# Variants of a minibinder against a Mesorhizobium peptidase M41 protein

The target is a peptidase M41 domain-containing protein from Mesorhizobium, and the sequence used here may represent a single domain of it.

Target sequence: MNVASQYLLPSVAHHEAGHAVAAIVLHRQMFDDDRELPAFSSVSIYPDAGDGECGGFVEGTVFYSAQGFTSELKPIFENDMDRHFQRDEAIQEIVACLAGPFAESAFEGYLDPRDMAMNASDGNEGSSDYADAKRIYGELRFLMPRRPRWRRIEDRTARLVLDHWSAIEALAAHLLVKHDLQFDEALTIVAPHLPPMPAATPPERHPQPA

Starting design, a minibinder of 71 residues: MAKSPEELYKLYDKNVEADPVSSAERAVSKLKDASGEDVEVDGEDNEDVDKDKLAEYINKKAREYEAKLAQ

This is the structural model for those sequences.
């Protein structure tokens, strides 16, 4: 029995569920409709990602995408409005990056700001969630005179994870059964665990006459 | 198995209190609640900085803001 493999897959499922739930929650701060420019296209876990390791990925995010998305925030400050939008997007991207390892850490009964992101991120690679979050945080210095302190962003992320823990658990449980979920499938699992959207009245993509 | 959100919050809060920097940042967050706006605290986010000195600085700034709010 491979004890590491057996324990790693549930931790990976919570890691990816953390990313996906954070993406949905943060998307609601920008859009009135979960399906308008959806937060991601799919969320997956891989019981065998090579060398007996588990893996996972949330694909197609505005906030968490393939490596290099946030380097496109190398802002050309053309006006204050451009800077404000890029700042808000950069902060949300940092939170989305940290939400994976924070959910994993919480699942493992750990959730400690001194270790949380580094221990859970497999941070020995240059492309880890922690490394991505730190890179974006470094770039944030060019978007605002004083960045929110790192510990405040970590605390916001931990609270986001804890406030949405039932959604994360539900999505992780489904990922362990069906290892690849499209956005609509993930949203169906997650949405009942979130507060109702205040402006969920008219999906104008559907006829709404009496 | 004790993985309720309440138990996770207790764990997290205990770990925050054990970290001087995180504790100090939480004090700043309480000032935000009192003032109705985000309170900015000066300080370099440098990974090589002495954690205790950073926490002491943040707490000093939080007390200064608290005094300003009391008028």
């Amino acid at each position: 029995m491979n004890v590491a493999s057996q324990y790693l897959l549930p931790s990976v499922a919570h890691h990816e569920a953390g990313h996906a739930v954070a993406a949905i929650v943060l998307h609601r701060q920008m859009f009135d409709d979960d399906r308008e420019l959806p937060a991601f296209s799919s969320v997956s876990i891989y019981p065998d990602a090579g060398d007996g390791e588990c893996g996972g990925f949330v694909e197609g995010t505005v906030f968490y995408s393939a490596q290099g998305f946030t380097s496109e925030l190398k802002p050309i400050f053309e006006n204050d409005m451009d800077r404000h939008f890029q700042r808000d997007e950069a902060i949300q991207e940092i939170v989305a990056c940290l939400a994976g390892p924070f959910a994993e850490s919480a699942f493992e009964g750990y959730l400690d700001p001194r270790d949380m992101a580094m221990n859970a991120s497999d941070g020995n690679e240059g492309s880890s969630d922690y490394a991505d979050a730190k890179r974006i945080y470094g770039e944030l210095r060019f978007l605002m005179p004083r960045r929110p302190r790192w510990r405040r962003i970590e605390d916001r992320t931990a609270r986001l994870v804890l406030d949405h823990w039932s959604a994360i658990e539900a999505l992780a449980a489904h990922l362990l059964v069906k290892h690849d979920l499209q956005f609509d499938e993930a949203l169906t699992i997650v949405a009942p665990h979130l507060p109702p959207m205040p402006a969920a009245t008219p999906p104008e993509r559907h006829p709404q006459p009496a | 198995m004790a993985k309720s959100p309440e138990e996770l919050y207790k764990l997290y809060d205990k770990n925050v209190e054990a970290d001087p920097v995180s504790s100090a940042e939480r004090a700043v967050s309480k000032l935000k609640d009192a003032s109705g706006e985000d309170v900015e605290v000066d300080g370099e986010d440098n990974e090589d900085v002495d954690k205790d000195k950073l926490a002491e600085y943040i707490n000093k700034k939080a007390r200064e803001y608290e005094a300003k709010l009391a008028q």

The site is a largely helical surface of the target that includes A106, the stretch from G109 to R114, and several residues between K134 and W165. All structures and effects on binding described here come from computation, not experiment. Each trial edits the best design so far, called the reference, and is compared with it.

## Trial 1: E25D and I58F

With E25D and I58F in place, the target is predicted to be engaged less well than by the starting design. One edit shortens an acidic side chain in binder helix 2, and the other introduces an aromatic ring in helix 3. Neither design has a reliable placement on the target, so contacts cannot explain the loss, and the edits' effects cannot be separated.

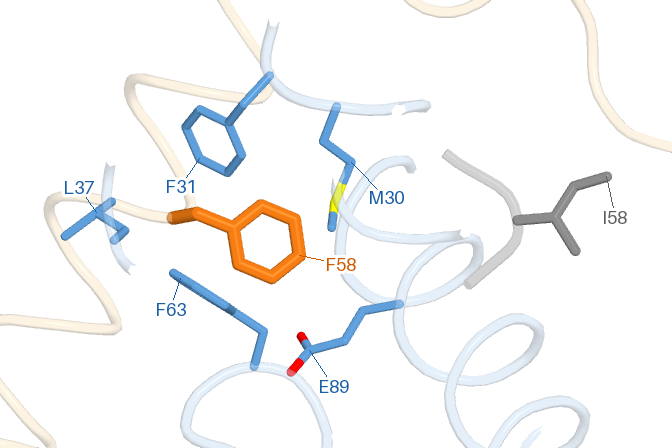
The I58F edit near target M30, F31 and F63, with the old binder laid onto the new pose, the old side chain gray, the new one orange and target residues blue. In every panel, a dashed line is a polar contact in that particular model; the discussion ignores those that don't recur across predictions.

## Trial 2: E25S

The E25S variant, modelled in complex with the target, is seemingly a weaker binder. Serine replaces a negative charge in helix 2 with a small hydroxyl. The binding geometry is uncertain both before and after, leaving the cause open.

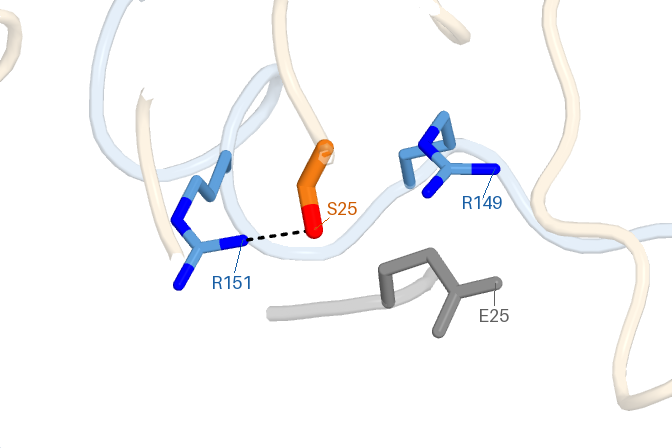
The E25S edit beside target R149 and R151, with the old binder laid onto the new pose.

## Trial 3: L11K and G43Y

For the variant carrying L11K and G43Y, the predicted affinity declines. A hydrophobic residue in helix 1 becomes charged, and a flexible loop glycine becomes a bulky aromatic. Either could be costly, but there is no dependable pose to interpret. The starting design remains the reference.

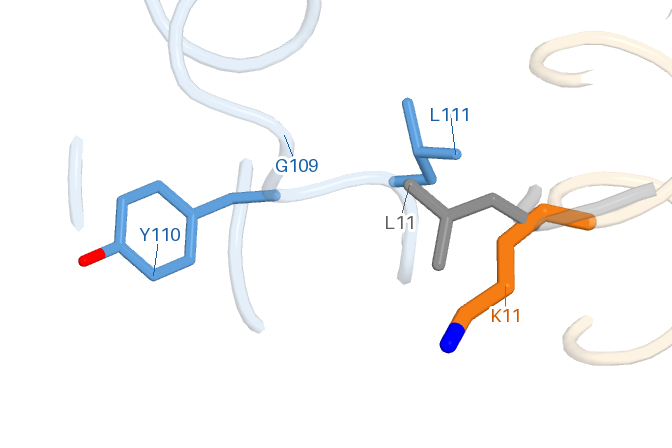
The L11K edit with target G109, Y110 and L111.

## Trial 4: P5A and G43D

With P5A and G43D in place, predicted engagement is better than for the reference. The binder now adopts a well-defined pose, in which A5 of helix 1 rests against target W165 and loop residue D43 forms a salt bridge with target R147. Both pairings are chemically reasonable, although this trial cannot divide the credit between them. Both edits are carried forward.

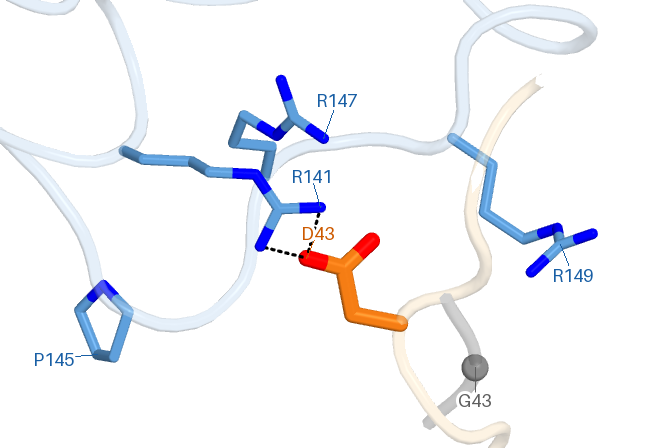
The G43D edit with target R141, P145, R147 and R149.

## Trial 5: A5P

Modelled with the target, the A5P variant appears to bind more weakly. The edit restores the original proline while keeping D43. Alanine contacts target W165, whereas with proline the pose becomes uncertain. Alanine therefore contributes in this background, and D43 alone is not enough to define the pose.

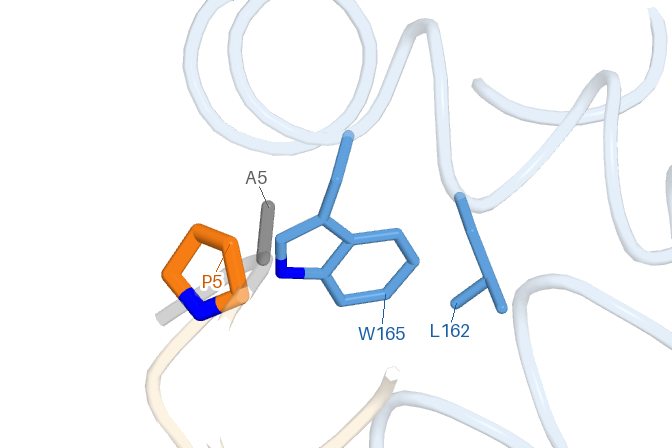
The A5P edit with target L162 and W165.

## Trial 6: N15S

For the N15S variant, the computed affinity falls. In the reference, N15 of helix 1 hydrogen-bonds to the backbone of target L111 and lies against target D112. Serine is also polar, but is probably too short to reach the same partners. The variant has no reliable pose.

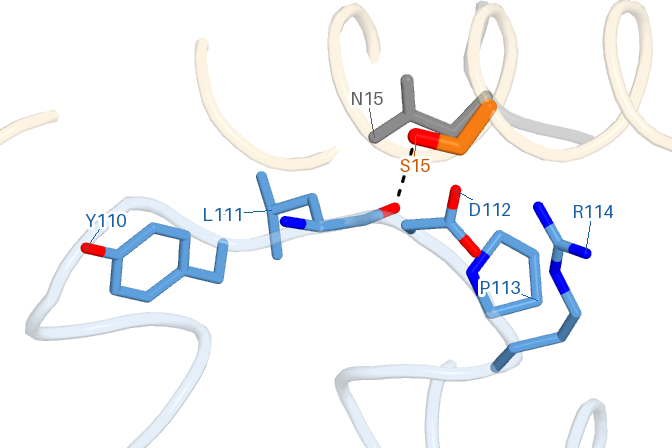
The N15S edit beside the target stretch from Y110 to R114.

## Trial 7: A5V

With A5V in place, the binder is expected to engage the target less well than the reference does. The methyl group that meets target W165 becomes a branched side chain, and the placement is no longer clear. Valine's shape or its lower helix propensity may be responsible.

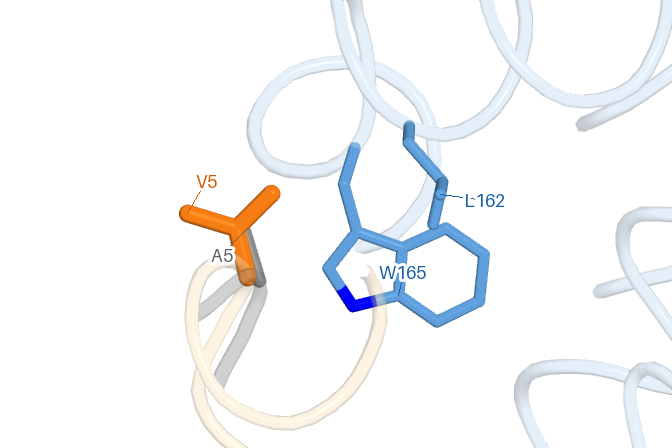
The A5V edit with target L162 and W165.

## Trial 8: L8Y

The L8Y variant, modelled in the complex, is seemingly a far weaker binder. L8 projects from helix 1 into a hydrophobic patch formed by target A106, L162 and W165. Tyrosine yields no dependable pose, plausibly because its rigid ring and polar hydroxyl fit poorly where leucine sits.

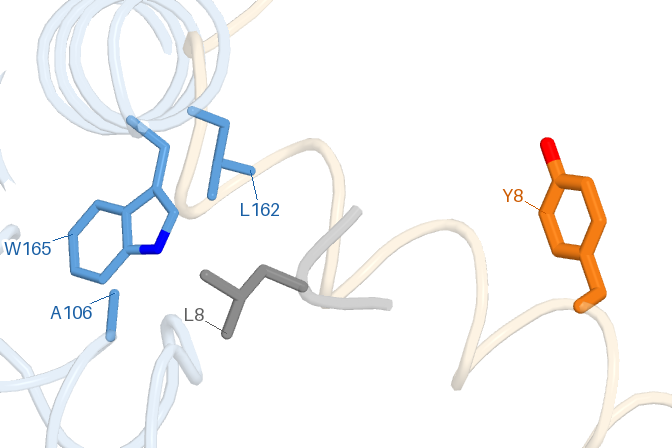
The L8Y variant laid onto the reference pose, with target A106, L162 and W165.

## Trial 9: D19L

For the D19L variant, the predicted affinity drops. Binder loop residue D19 lies against target R114 and forms a salt bridge with target R151. Leucine cannot pair with either charge, which likely accounts for the loss, although the variant's own contacts are uncertain.

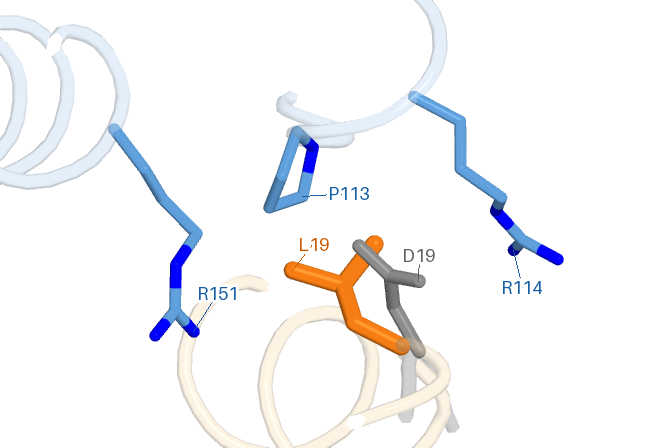
The D19L edit with target P113, R114 and R151.

## Trial 10: L8V

With L8V in place, predicted engagement is far worse than for the reference. Valine remains hydrophobic but has less reach toward target A106, L162 and W165, and the binder loses its defined placement. Together with L8Y, this suggests that the patch selects for leucine's size and shape as well as its nonpolar character.

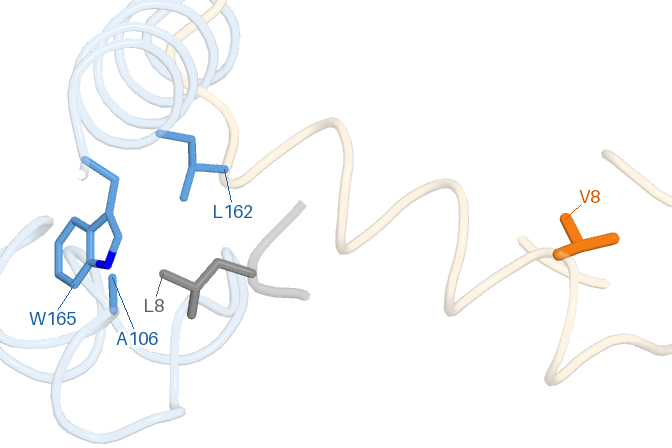
The L8V variant laid onto the reference pose, with target A106, L162 and W165.

## Trial 11: K32E

The K32E variant, modelled with the target, is seemingly a stronger binder. K32 in helix 2 holds a positive charge close to target R152. Glutamate instead lies along R152 and forms salt bridges with both it and target R149, so a likely repulsion becomes an attraction.

Contacts also appear elsewhere: binder L11 meets target Y110, while binder V28 packs against target R149 and binder S29 hydrogen-bonds to it. K32E joins the reference.

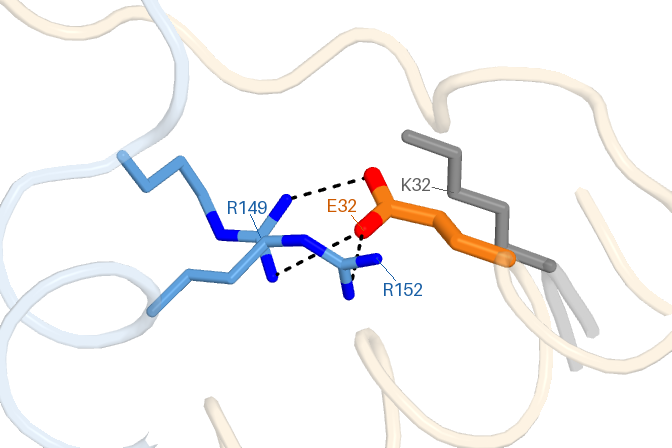
The K32E edit with target R149 and R152.

## Trial 12: E25S

For the E25S variant, the predicted affinity improves. Binder E25 lies against target R149 and R151 and forms a salt bridge with R149. Serine gives up that bridge but keeps the R151 contact, and hydrogen-bonds to R149 through both its side chain and its backbone.

The same edit is unfavorable in trial 2. A plausible reading is that a short hydrogen-bonding residue helps only once the intervening edits have positioned helix 2 against the target. E25S is retained.

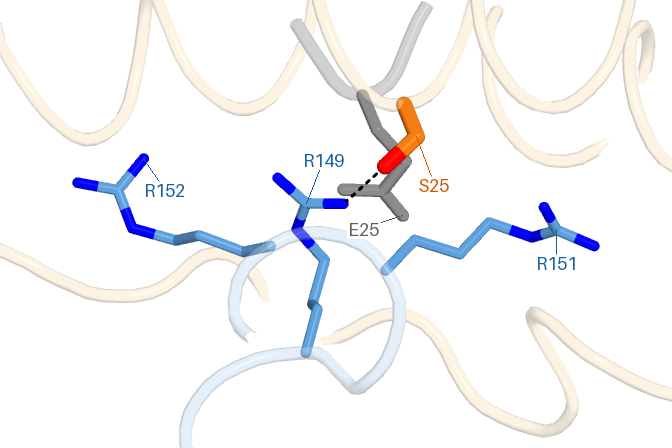
The E25S edit with target R149, R151 and R152.

## Trial 13: Y9R

With Y9R in place, the target is predicted to be engaged much less well than by the reference. Y9 in helix 1 packs against target L162 and hydrogen-bonds to target D163. Arginine could in principle pair with that aspartate, yet no reliable pose results. Losing the ring and adding positive charge near target R159 may both contribute.

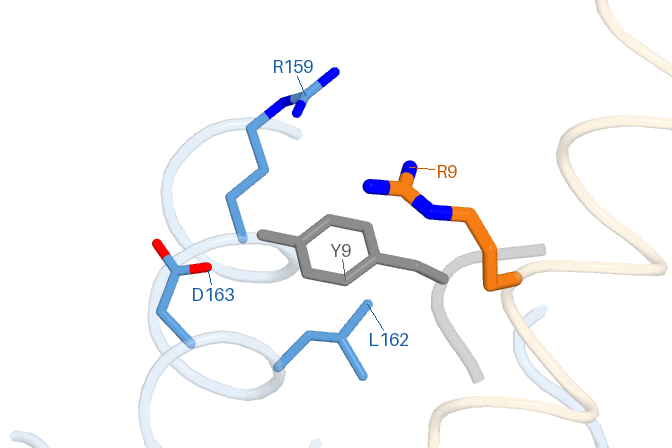
The Y9R variant laid onto the reference pose, with target R159, L162 and D163.

## Trial 14: V28D

Modelled in the complex, the V28D variant appears to bind far more weakly. V28 in helix 2 rests against target R149, whereas the aspartate variant cannot be placed with confidence. An acid near an arginine is not always favorable: here it removes nonpolar packing, and may also bury a charge or destabilize the helix.

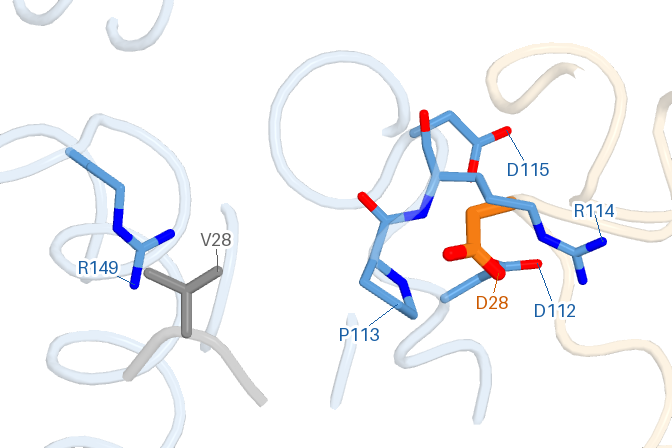
The V28D variant laid onto the reference pose, with target D112, R114, D115 and R149.

## Trial 15: D33E

For the D33E variant, the computed affinity holds roughly steady. D33 in helix 2 forms a salt bridge with target R152, which the longer glutamate only grazes. Binder D38 gains a salt bridge to the same arginine, perhaps compensating. The reference keeps D33.

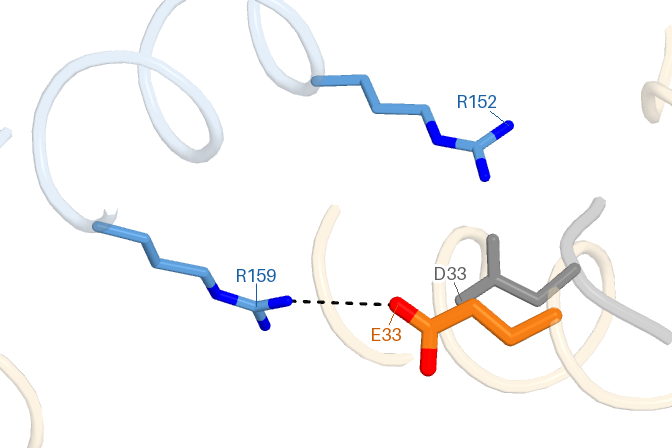
The D33E edit with target R152 and R159.

## Trial 16: A5P

With A5P in place, predicted engagement is better than for the reference, and the edit is kept. Alanine and proline both rest against target W165, so the contacts do not explain the reversal from trial 5. The background now includes E32 and S25. Proline is often tolerated at the start of a helix, and its ring may suit the tryptophan once helix 2 is anchored.

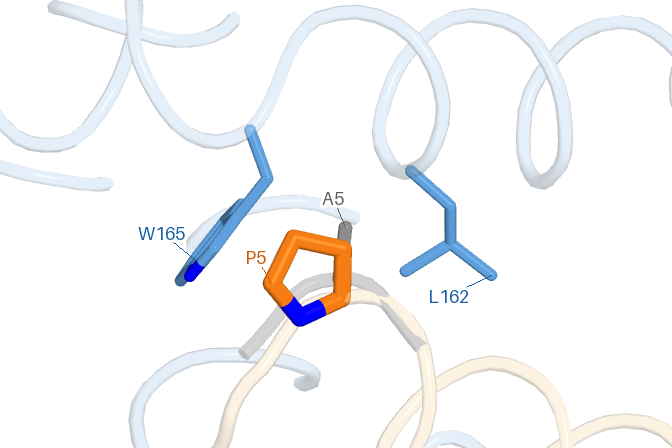
The A5P edit beside target L162 and W165.

## The design with E25S, K32E and G43D

The highest-ranked sequence in the series is: MAKSPEELYKLYDKNVEADPVSSASRAVSKLEDASGEDVEVDDEDNEDVDKDKLAEYINKKAREYEAKLAQ

It is predicted to bind far better than the starting design, and its interface is modelled with confidence. Position 5 has returned to proline, leaving E25S, K32E and G43D as the net edits.

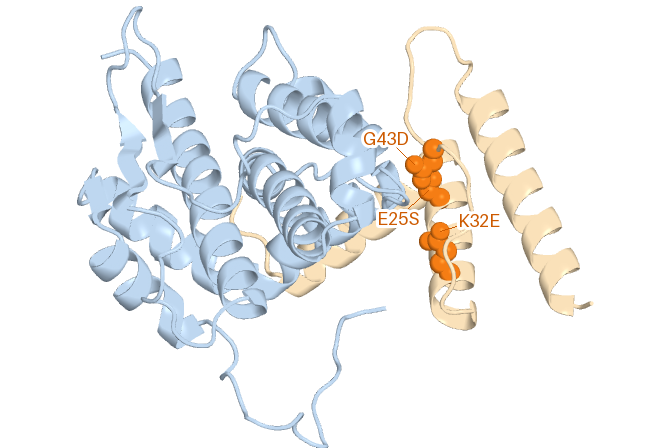
The whole final complex, with the target pale blue, the binder pale orange and side chains that differ from the start as orange spheres.

## What the predictions favor for this target

On binder helix 1, the predictions favor closely fitted hydrophobic and aromatic side chains. Leucine at position 8 suits the patch of target A106, L162 and W165, and tyrosine at position 9 combines packing with a hydrogen bond to target D163. Asparagine at position 15 reaches the backbone of target Y110 and L111. Binder Y12 also packs broadly and hydrogen-bonds to target D155, although no trial tests it. At position 5, the preference between proline and alanine depends on the rest of the interface.

On helix 2 and the loops, they favor acidic and small polar residues facing target R149, R151 and R152. Binder D19, E32, D33, D43 and D45 form salt bridges there, with D43 pairing with target R149 in the final model. Binder S22, S25 and S29 supply hydrogen bonds, and V28 provides nonpolar packing.

The largest predicted losses come from tyrosine or valine at position 8, arginine at position 9 and aspartate at position 28. Serine at position 15, leucine at position 19 and lysine at position 32 are also disfavored. Overall, the models favor complementing the target's arginines with negative charge while preserving the binder's nonpolar contacts.